# Reading a nanobody interface on an alphaproteobacterial aldolase

The target is an aldolase from Alphaproteobacteria; the sequence shown may be a single domain of it. The binder is a nanobody, numbered sequentially along its chain.

Target sequence: MPNKKLSTTHEVNHALMTELEFKAVARRNKLLGYWLGDMMGLDEAAAEDYAIQVVYSDLEEPGDEDVIRKVMADIGENNLDVSEENIRQELDHLIRVARGQIEDESQ

Starting nanobody: QVQLVESGGGLVQAGASLRLSCAASGSSRNIVIIDMGWYRQAPGKQRELVAAIWRWTGTTNYADSVKGRFTISRDRAKNMVYLQMNSLKPEDTAVYYCNFELRSPGSSSESWGQGTQVTVSS

Predicted starting complex, target first:
Amino acid sequence: MPNKKLSTTHEVNHALMTELEFKAVARRNKLLGYWLGDMMGLDEAAAEDYAIQVVYSDLEEPGDEDVIRKVMADIGENNLDVSEENIRQELDHLIRVARGQIEDESQ
Amino acid sequence: QVQLVESGGGLVQAGASLRLSCAASGSSRNIVIIDMGWYRQAPGKQRELVAAIWRWTGTTNYADSVKGRFTISRDRAKNMVYLQMNSLKPEDTAVYYCNFELRSPGSSSESWGQGTQVTVSS
Repeated sequence: MPNKKLSTTHEVNHALMTELEFKAVARRNKLLGYWLGDMMGLDEAAAEDYAIQVVYSDLEEPGDEDVIRKVMADIGENNLDVSEENIRQELDHLIRVARGQIEDESQ
Repeated sequence: QVQLVESGGGLVQAGASLRLSCAASGSSRNIVIIDMGWYRQAPGKQRELVAAIWRWTGTTNYADSVKGRFTISRDRAKNMVYLQMNSLKPEDTAVYYCNFELRSPGSSSESWGQGTQVTVSS
């Protein structure tokens, strides 16, 4: 049996621009918030609240620039050693994780 | 560098229970633990996933062969993961390894423990 963990990414058919993709983008943003919340030292409740803030930051305009703007401001305020390039790479990773999670849950 | 130490293995009779523990040390602000899990390897077989848990939410995944008998849990604050193994069978005999998946800005890695032997006699 191959080694597989919950964080293993599933490939998703990009022809599908539907409710599933909207859910996946929201999930990706929540995962980004958890990742940064850990670096900020937030406890479980505060990390959940922060992750929700990150999700809501992306709902106002197309694309990812709202969420990137928000997290880069938070990174600066918390003196984290995380660049915008790091965030763009993490978003690319986390969207694949999120798609897999949403796909598994839609069964 | 994150170092993992397993404990709780041993020799038991079929039907018995064991509880495995794994502790992480050496973590820092920029090293984020995201997945924690247990793998096992029996002689002559490939290492296989037993159970995994998402550190942030506690969402779990189990191998079919252990569902209903094994329970993975974690202590998020202490960076610990546990495996409660009930109704043990001789087929569960293996070396059990703890594994943490780590994400840092711009990189990812994983850490493995040295393993703990679980032997279940019939």

## The site

The nanobody sits on a largely helical face of the target. One stretch offers L31, Y34, W35, D38 and M39; another offers N86, E90, H93 and V97, with V82 in a loop nearby. The surface is therefore mixed: aromatic and greasy patches beside acidic groups.

In the starting model, CDR1 contributes R29, which hydrogen-bonds to the backbone of target M39, and V32, which rests against W35, D38 and M39. In CDR2, W54 meets L31 and V97, R55 forms a salt bridge with D38, and W56 and T57 cover Y34. R76, in the framework, also pairs with D38. In CDR3, R103 pairs with E90 and P105 nestles among W35, M39, V82 and N86.

All of this is computed, not measured: each structure is a model, and each effect comes from comparing how a structure predictor rates the interfaces.

## W56F

W56, in CDR2, lies against target L31, Y34 and W35 and hydrogen-bonds to D38. The replacement keeps an aromatic ring but makes it smaller and removes its polar group.

When W56F is introduced into the running best, here the starting design, predicted binding to the target improves, and F56 is carried forward. The new ring contacts mainly Y34, so the contacts alone don't explain the gain. Possibly a smaller, wholly nonpolar ring suits this spot better.

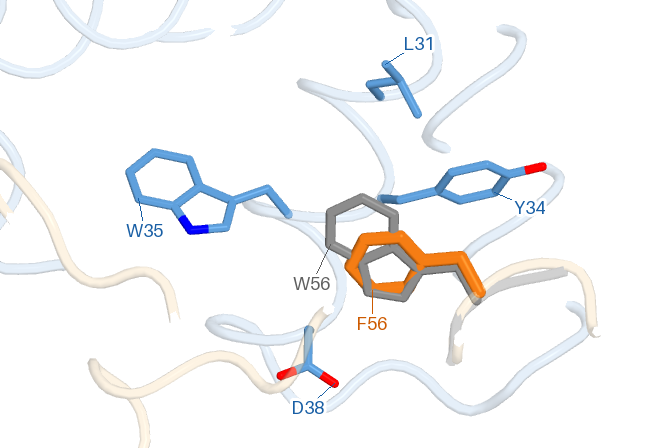
Close-up of W56F, with the old side chain in gray, the new one in orange and target residues L31, Y34, W35 and D38 in blue. In every panel, a dashed line is a polar contact in that particular model; the discussion ignores those that don't recur across predictions.

## F56L with G106H

Two replacements come together. F56 sits against target Y34, while G106, in CDR3, just grazes N86 and Q89.

The interface with the target after F56L and G106H is predicted to be much less stable, so the running best stands. Neither new side chain is placed with confidence. Leucine lacks the aromatic ring and histidine adds bulk where glycine had none; either could contribute, and this variant can't separate them.

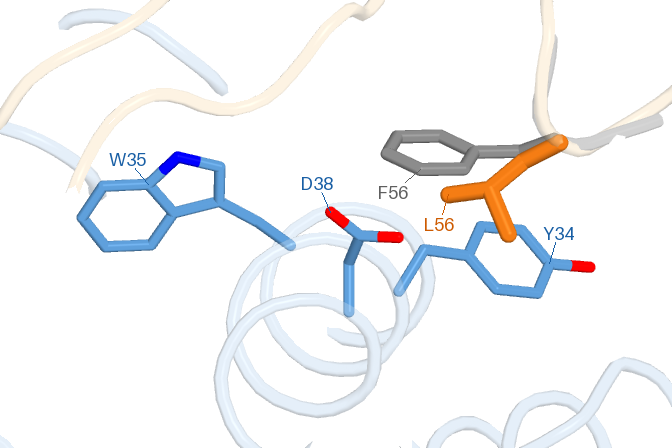
Close-up of F56L, laid onto the earlier design's pose, with target residues Y34, W35 and D38.

## R29V with P105K

R29, in CDR1, hydrogen-bonds to the backbone of target M39 and N78. P105, in CDR3, touches W35, M39 and N86. Valine and lysine replace them together.

Seemingly, the double variant's predicted affinity for the target is far lower than that of the running best, which is kept. The model settles on no reliable position for V29 or K105. Valine can't make the arginine side chain's hydrogen bonds, and lysine brings charge to a partly greasy pocket, but the two effects remain tangled.

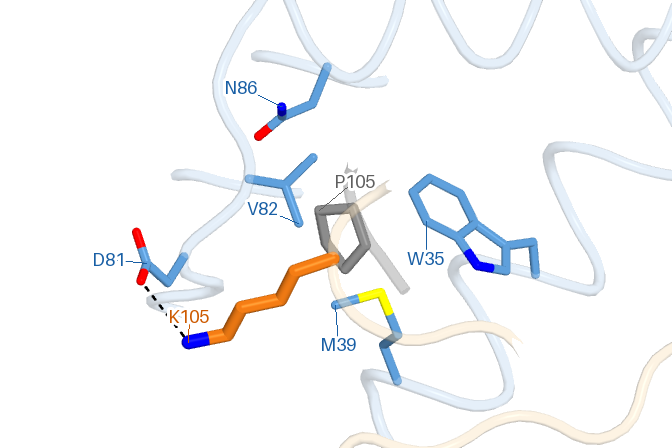
Close-up of P105K, with target residues W35, M39, D81, V82 and N86.

## D35L

D35, near the end of CDR1, has no lasting contact with the target. Leucine exchanges its negative charge for a greasy side chain.

Binding-wise, the D35L variant is predicted to be improved, and L35 joins F56 in the running best. L35 doesn't reach the target either, and T57 even loses its contact with Y34. The contacts thus leave the gain unexplained; an effect within the nanobody itself is possible.

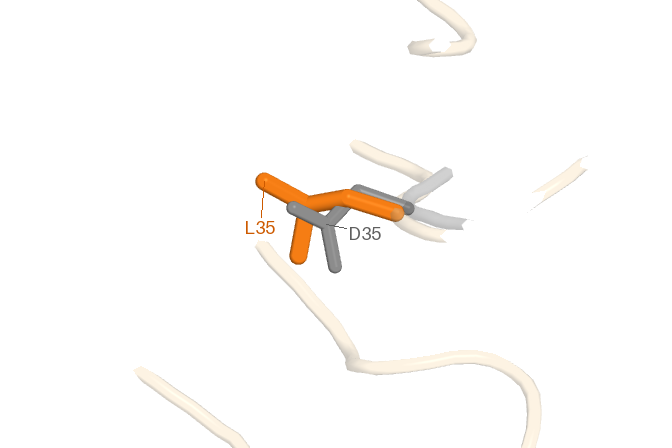
Close-up of D35L, where no target residue is close enough to be drawn.

## R55N

R55, in CDR2, forms a salt bridge with target D38. Asparagine is polar but shorter and uncharged.

The predicted effect of R55N on binding, judged against the running best, is a large reduction, and R55 is retained. N55 has no dependable modelled position. The likely reason is the lost positive charge opposite D38.

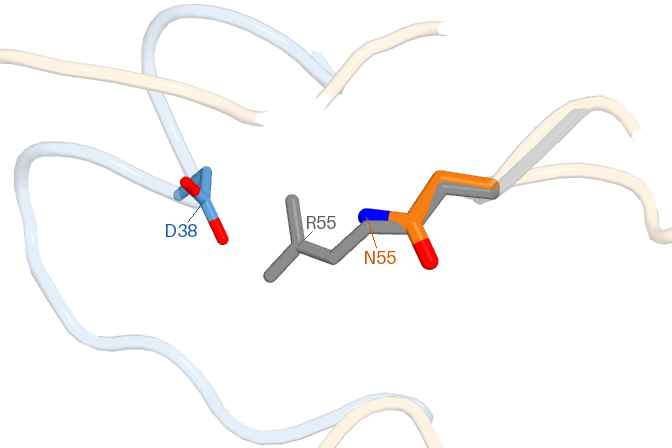
Close-up of R55N, laid onto the earlier design's pose, with target residue D38.

## R55S with S108E

Here R55, the salt-bridge partner of target D38, becomes serine, while S108, a CDR3 residue without a lasting target contact, becomes glutamate.

When R55S and S108E are introduced into the running best, predicted binding to the target declines sharply, and neither is kept. Both new side chains are left uncertain by the model. Serine removes a positive charge and glutamate adds a negative one, so either could matter on a surface with acidic groups.

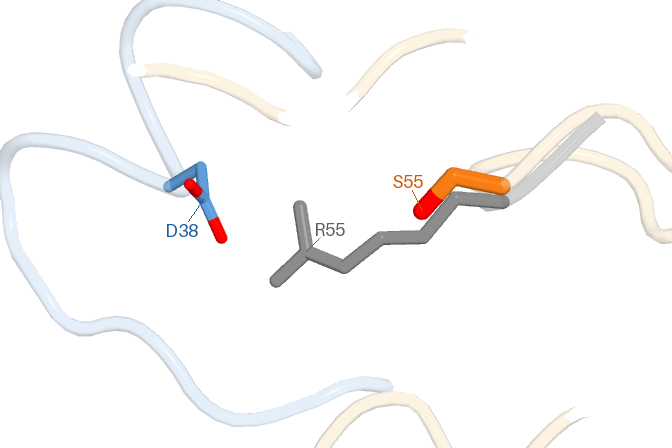
Close-up of R55S from the paired variant, laid onto the earlier design's pose, with target residue D38.

## R103S

R103, in CDR3, makes a backbone hydrogen bond to target W35, a salt bridge with E90 and a contact with H93. Serine is small and neutral.

The interface with the target after R103S is predicted to be far less stable, so R103 stays. S103 still hydrogen-bonds to W35 and E90, but the salt bridge and the H93 contact are gone, and R76 loses its contact with E44. Hydrogen bonding seems a poor substitute for the arginine's charge and reach.

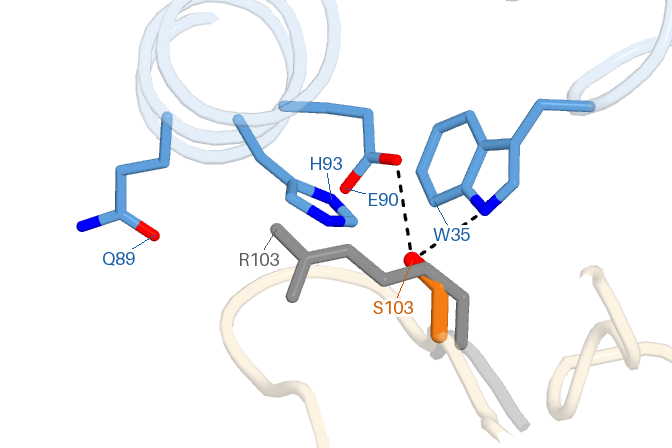
Close-up of R103S, with target residues W35, Q89, E90 and H93.

## R55S alone

This variant makes the serine replacement without S108E. R55 again starts out paired with target D38.

Seemingly, the R55S variant's predicted affinity for the target is far lower than that of the running best, which is unchanged. S55 has no trustworthy position. Serine at 55 is thus enough for a large predicted loss, consistent with a need for charge opposite D38; what S108E does by itself remains open.

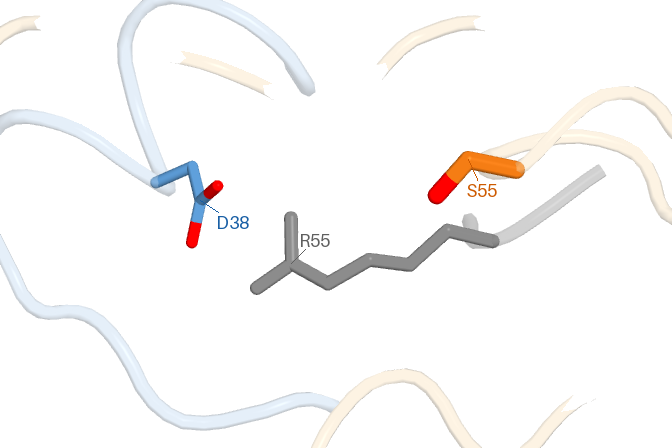
Close-up of R55S as a single replacement, with target residue D38.

## F56W

This replacement restores the starting residue at position 56, now beside L35. F56 currently contacts target Y34, W35 and D38.

Binding-wise, the F56W variant is predicted to be severely impaired, and F56 remains. Yet W56 is modelled against L31, Y34 and W35, with a hydrogen bond to D38. Those contacts look rich, so they don't explain the loss; the larger ring may simply fit less well.

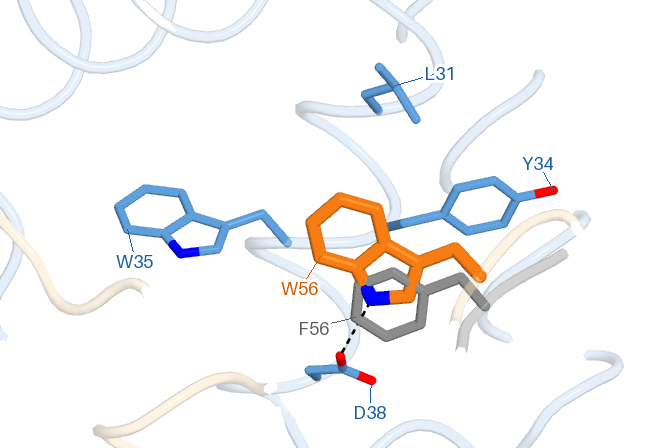
Close-up of F56W, with target residues L31, Y34, W35 and D38.

## P105L

P105 fits against target W35, M39 and N86. Leucine is also nonpolar, but more flexible.

The predicted effect of P105L on binding, judged against the running best, is a large reduction, and P105 is kept. L105 isn't confidently placed. Since leucine is greasy too, hydrophobicity alone seems insufficient; proline's rigid ring may help hold the loop.

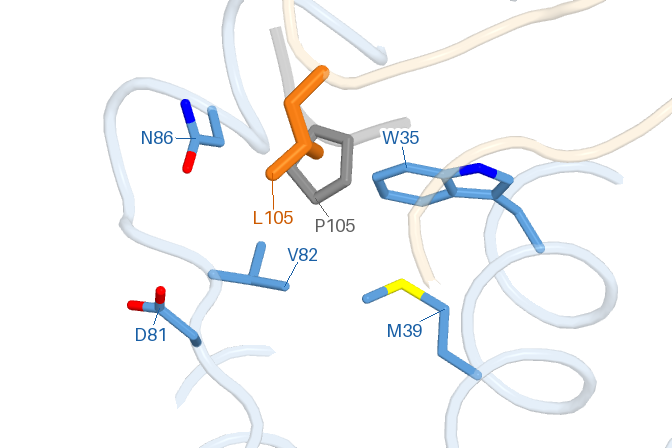
Close-up of P105L, with target residues W35, M39, D81, V82 and N86.

## V32A with F56G

V32, in CDR1, and F56, in CDR2, both touch target W35 and D38; V32 also meets M39, and F56 meets Y34. Alanine and glycine cut both side chains back.

When V32A and F56G are introduced into the running best, predicted binding to the target falls steeply, and both are dropped. Neither residue has a reliable modelled position. Lost nonpolar surface is a plausible cause, but the share owed to each replacement is unknown.

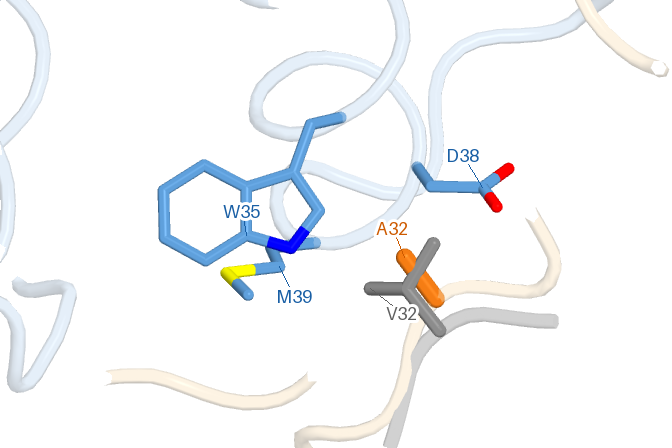
Close-up of V32A, with target residues W35, D38 and M39.

## S104R

S104, in CDR3, only skims target W35. Arginine is much larger and positively charged.

The interface with the target after S104R is predicted to be less stable, though the loss is not among the severe ones, and S104 is retained. R104 also does no more than skim W35. The contacts offer no explanation.

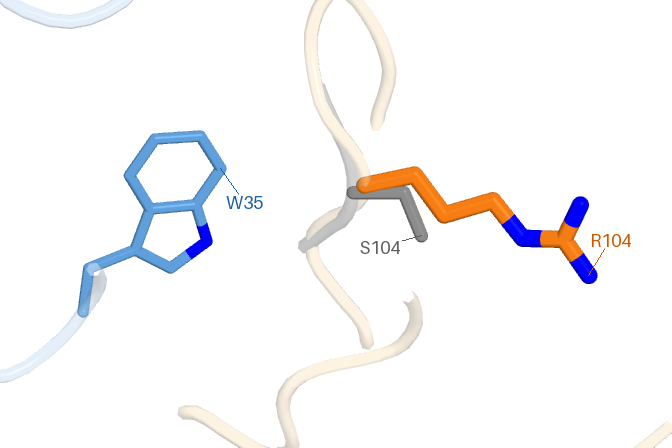
Close-up of S104R, with target residue W35.

## R103L

R103 still joins target W35 through its backbone, pairs with E90 and lies against H93. Leucine keeps some bulk but has no charge.

Seemingly, the R103L variant's predicted affinity for the target is far lower than that of the running best, so R103 stays. L103 can't be placed with confidence. As with serine here, the missing positive charge opposite E90 is the likeliest reason.

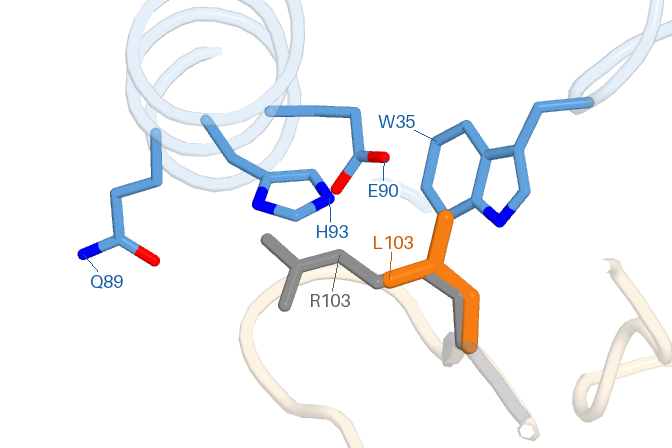
Close-up of R103L, laid onto the earlier design's pose, with target residues W35, Q89, E90 and H93.

## I34V with T57I

I34, in CDR1, has no lasting target contact, and T57, in CDR2, lightly brushes Y34. Valine trims the first slightly; isoleucine makes the second greasier.

Binding-wise, the double variant is predicted to be improved, and V34 and I57 both enter the running best. I57 now lies against R27, L31 and Y34, while V34 only grazes W35. Elsewhere, W54 gains contact with Q101 and T59 a hydrogen bond to E105. The added nonpolar surface at 57 is a reasonable explanation, but the pair was not separated.

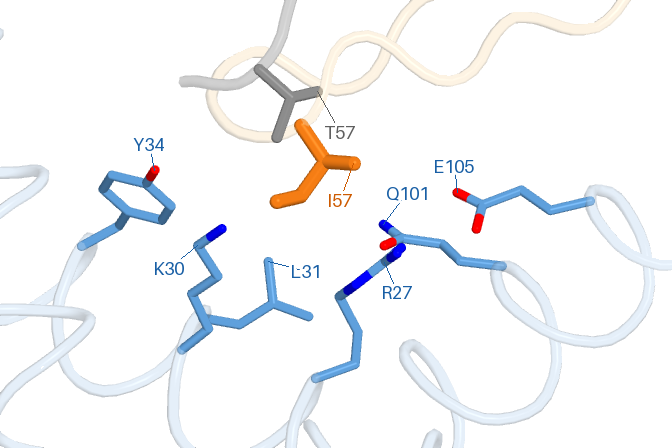
Close-up of T57I, with target residues R27, K30, L31, Y34, Q101 and E105.

## V32P

V32 rests against target W35, D38 and M39. Proline is similarly nonpolar but more rigid.

The predicted effect of V32P on binding, judged against the running best, is neutral, and V32 is kept. P32 touches the same target residues, which fits the similar result. T59 also gains contacts with Q101 and E105, and R103 with E90, without a predicted benefit overall.

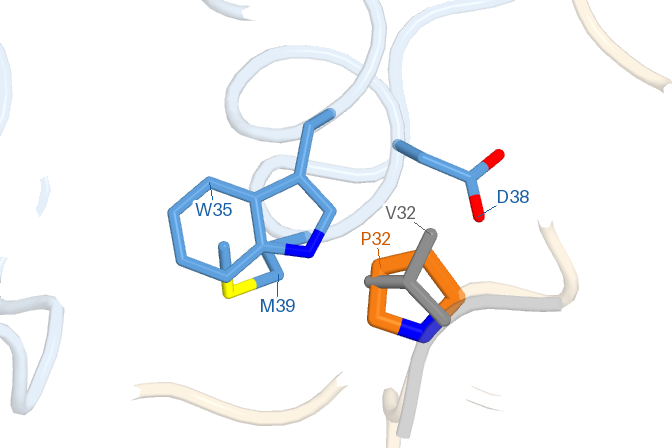
Close-up of V32P, with target residues W35, D38 and M39.

## N30D

N30, in CDR1, makes slight contact with target M39. Aspartate is similar in size but negatively charged.

When N30D is introduced into the running best, predicted binding to the target drops heavily, and N30 remains. D30 has no dependable position. Repulsion from D38, next to M39 in the target chain, is one possible reason.

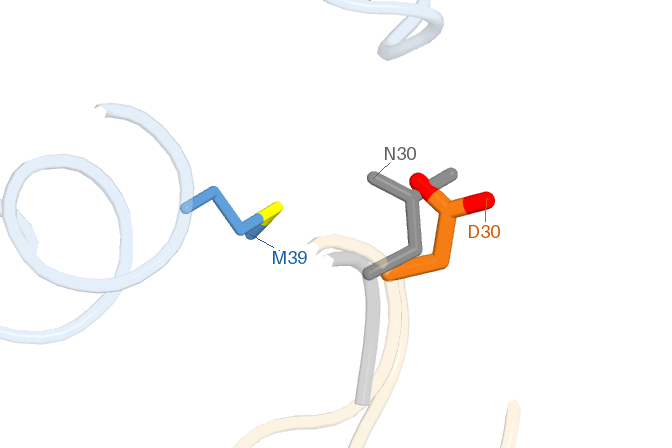
Close-up of N30D, laid onto the earlier design's pose, with target residue M39.

## R55Y

R55 keeps its salt bridge with target D38. Tyrosine offers size, an aromatic ring and a polar group, but no positive charge.

The interface with the target after R55Y is predicted to be much less stable, and R55 is retained. Y55 is not confidently positioned. Like asparagine and serine, tyrosine can't replace the charge opposite D38, which probably matters more than bulk.

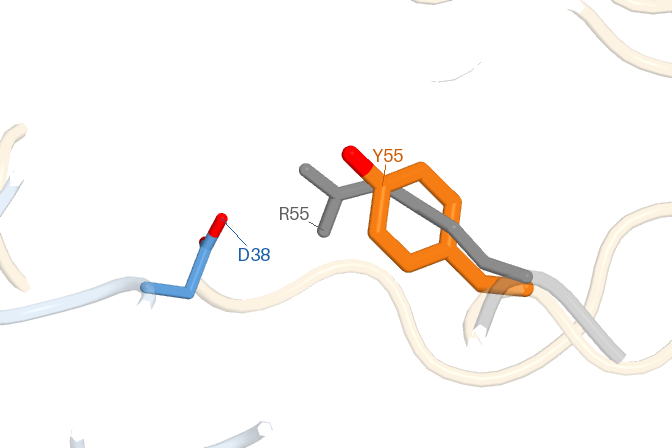
Close-up of R55Y, laid onto the earlier design's pose, with target residue D38.

## G106E

G106 lightly touches target N86 and Q89. Glutamate introduces both a long side chain and a negative charge.

Seemingly, the G106E variant's predicted affinity for the target is far lower than that of the running best, which keeps its glycine. E106 has no reliable placement. There may be little room for a side chain here, though the charge could also be at fault.

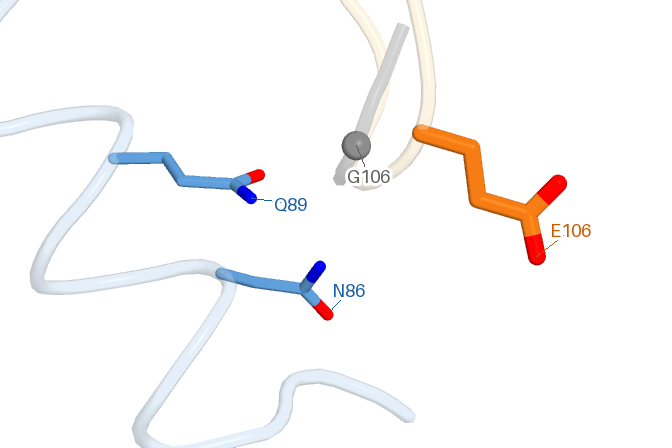
Close-up of G106E, laid onto the earlier design's pose, with target residues N86 and Q89.

## W54Y with P105S

W54, in CDR2, lies against target V97 and Q101; P105 touches W35, M39, V82 and N86. Tyrosine and serine replace them together.

Binding-wise, this double variant is predicted to be severely impaired, so W54 and P105 both stay. Neither new residue is placed with confidence. Both replacements reduce nonpolar surface, but their effects can't be told apart.

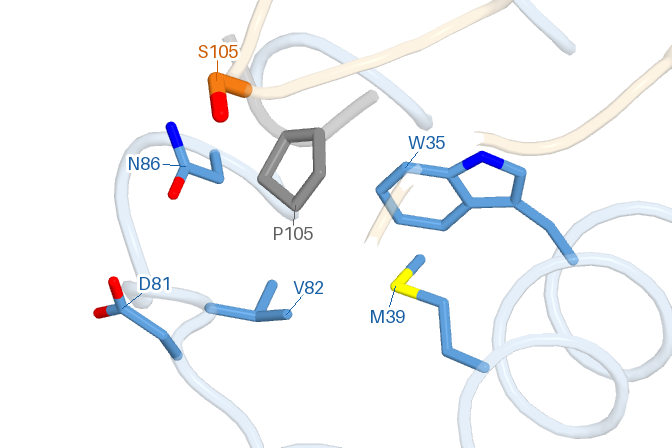
Close-up of P105S, laid onto the earlier design's pose, with target residues W35, M39, D81, V82 and N86.

## The final design

The overall best is the variant that introduced I34V and T57I, on top of W56F and D35L. Its predicted binding is far better than that of the starting nanobody, and its interface is modelled with confidence.

Final nanobody: QVQLVESGGGLVQAGASLRLSCAASGSSRNIVIVLMGWYRQAPGKQRELVAAIWRFIGTTNYADSVKGRFTISRDRAKNMVYLQMNSLKPEDTAVYYCNFELRSPGSSSESWGQGTQVTVSS

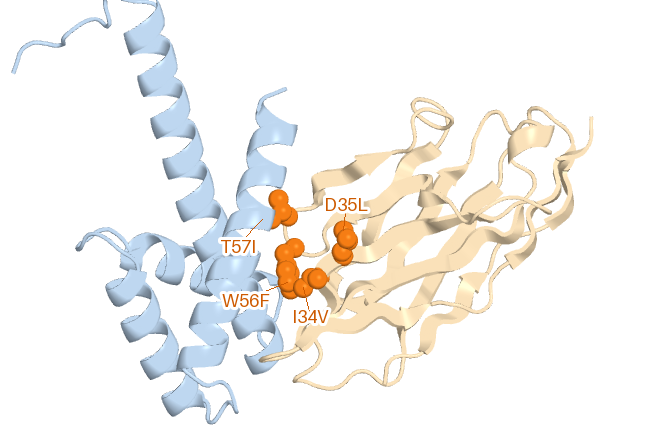
The whole final complex, with the target in pale blue, the binder in pale orange and the side chains that differ from the start as orange spheres.

## What this target wants from a binder

The predictions favor positive charge at two binder positions. R55 faces target D38, and R103 faces E90 while also lying against H93. Every replacement tried at either position removes the charge and is predicted to cost a great deal, including single replacements at both.

Around these anchors, the target's aromatic and greasy patches favor well-fitted nonpolar side chains. Position 56 does best with phenylalanine; tryptophan is worse despite its many contacts, while leucine and glycine were tested only alongside other changes. Position 105 favors proline: leucine alone is predicted to be much worse, and lysine and serine fail in company. Position 32 accepts valine or proline about equally. Isoleucine at 57 looks helpful over L31 and Y34, though it arrived with I34V. W54 and R29 probably contribute, but each was changed only in a pair.

Leucine at 35 is predicted to help without touching the target, a reminder that useful changes can lie outside the contact surface.

The predictions advise against new negative charge near this acidic surface, as at 30 and 106, and against filling the space at G106. Arginine at 104 is also disfavored, so added positive charge isn't helpful everywhere. Nor is a longer list of contacts a guarantee of better predicted binding: what seems to count is the right charge opposite D38 and E90, and a close nonpolar fit around Y34, W35 and M39.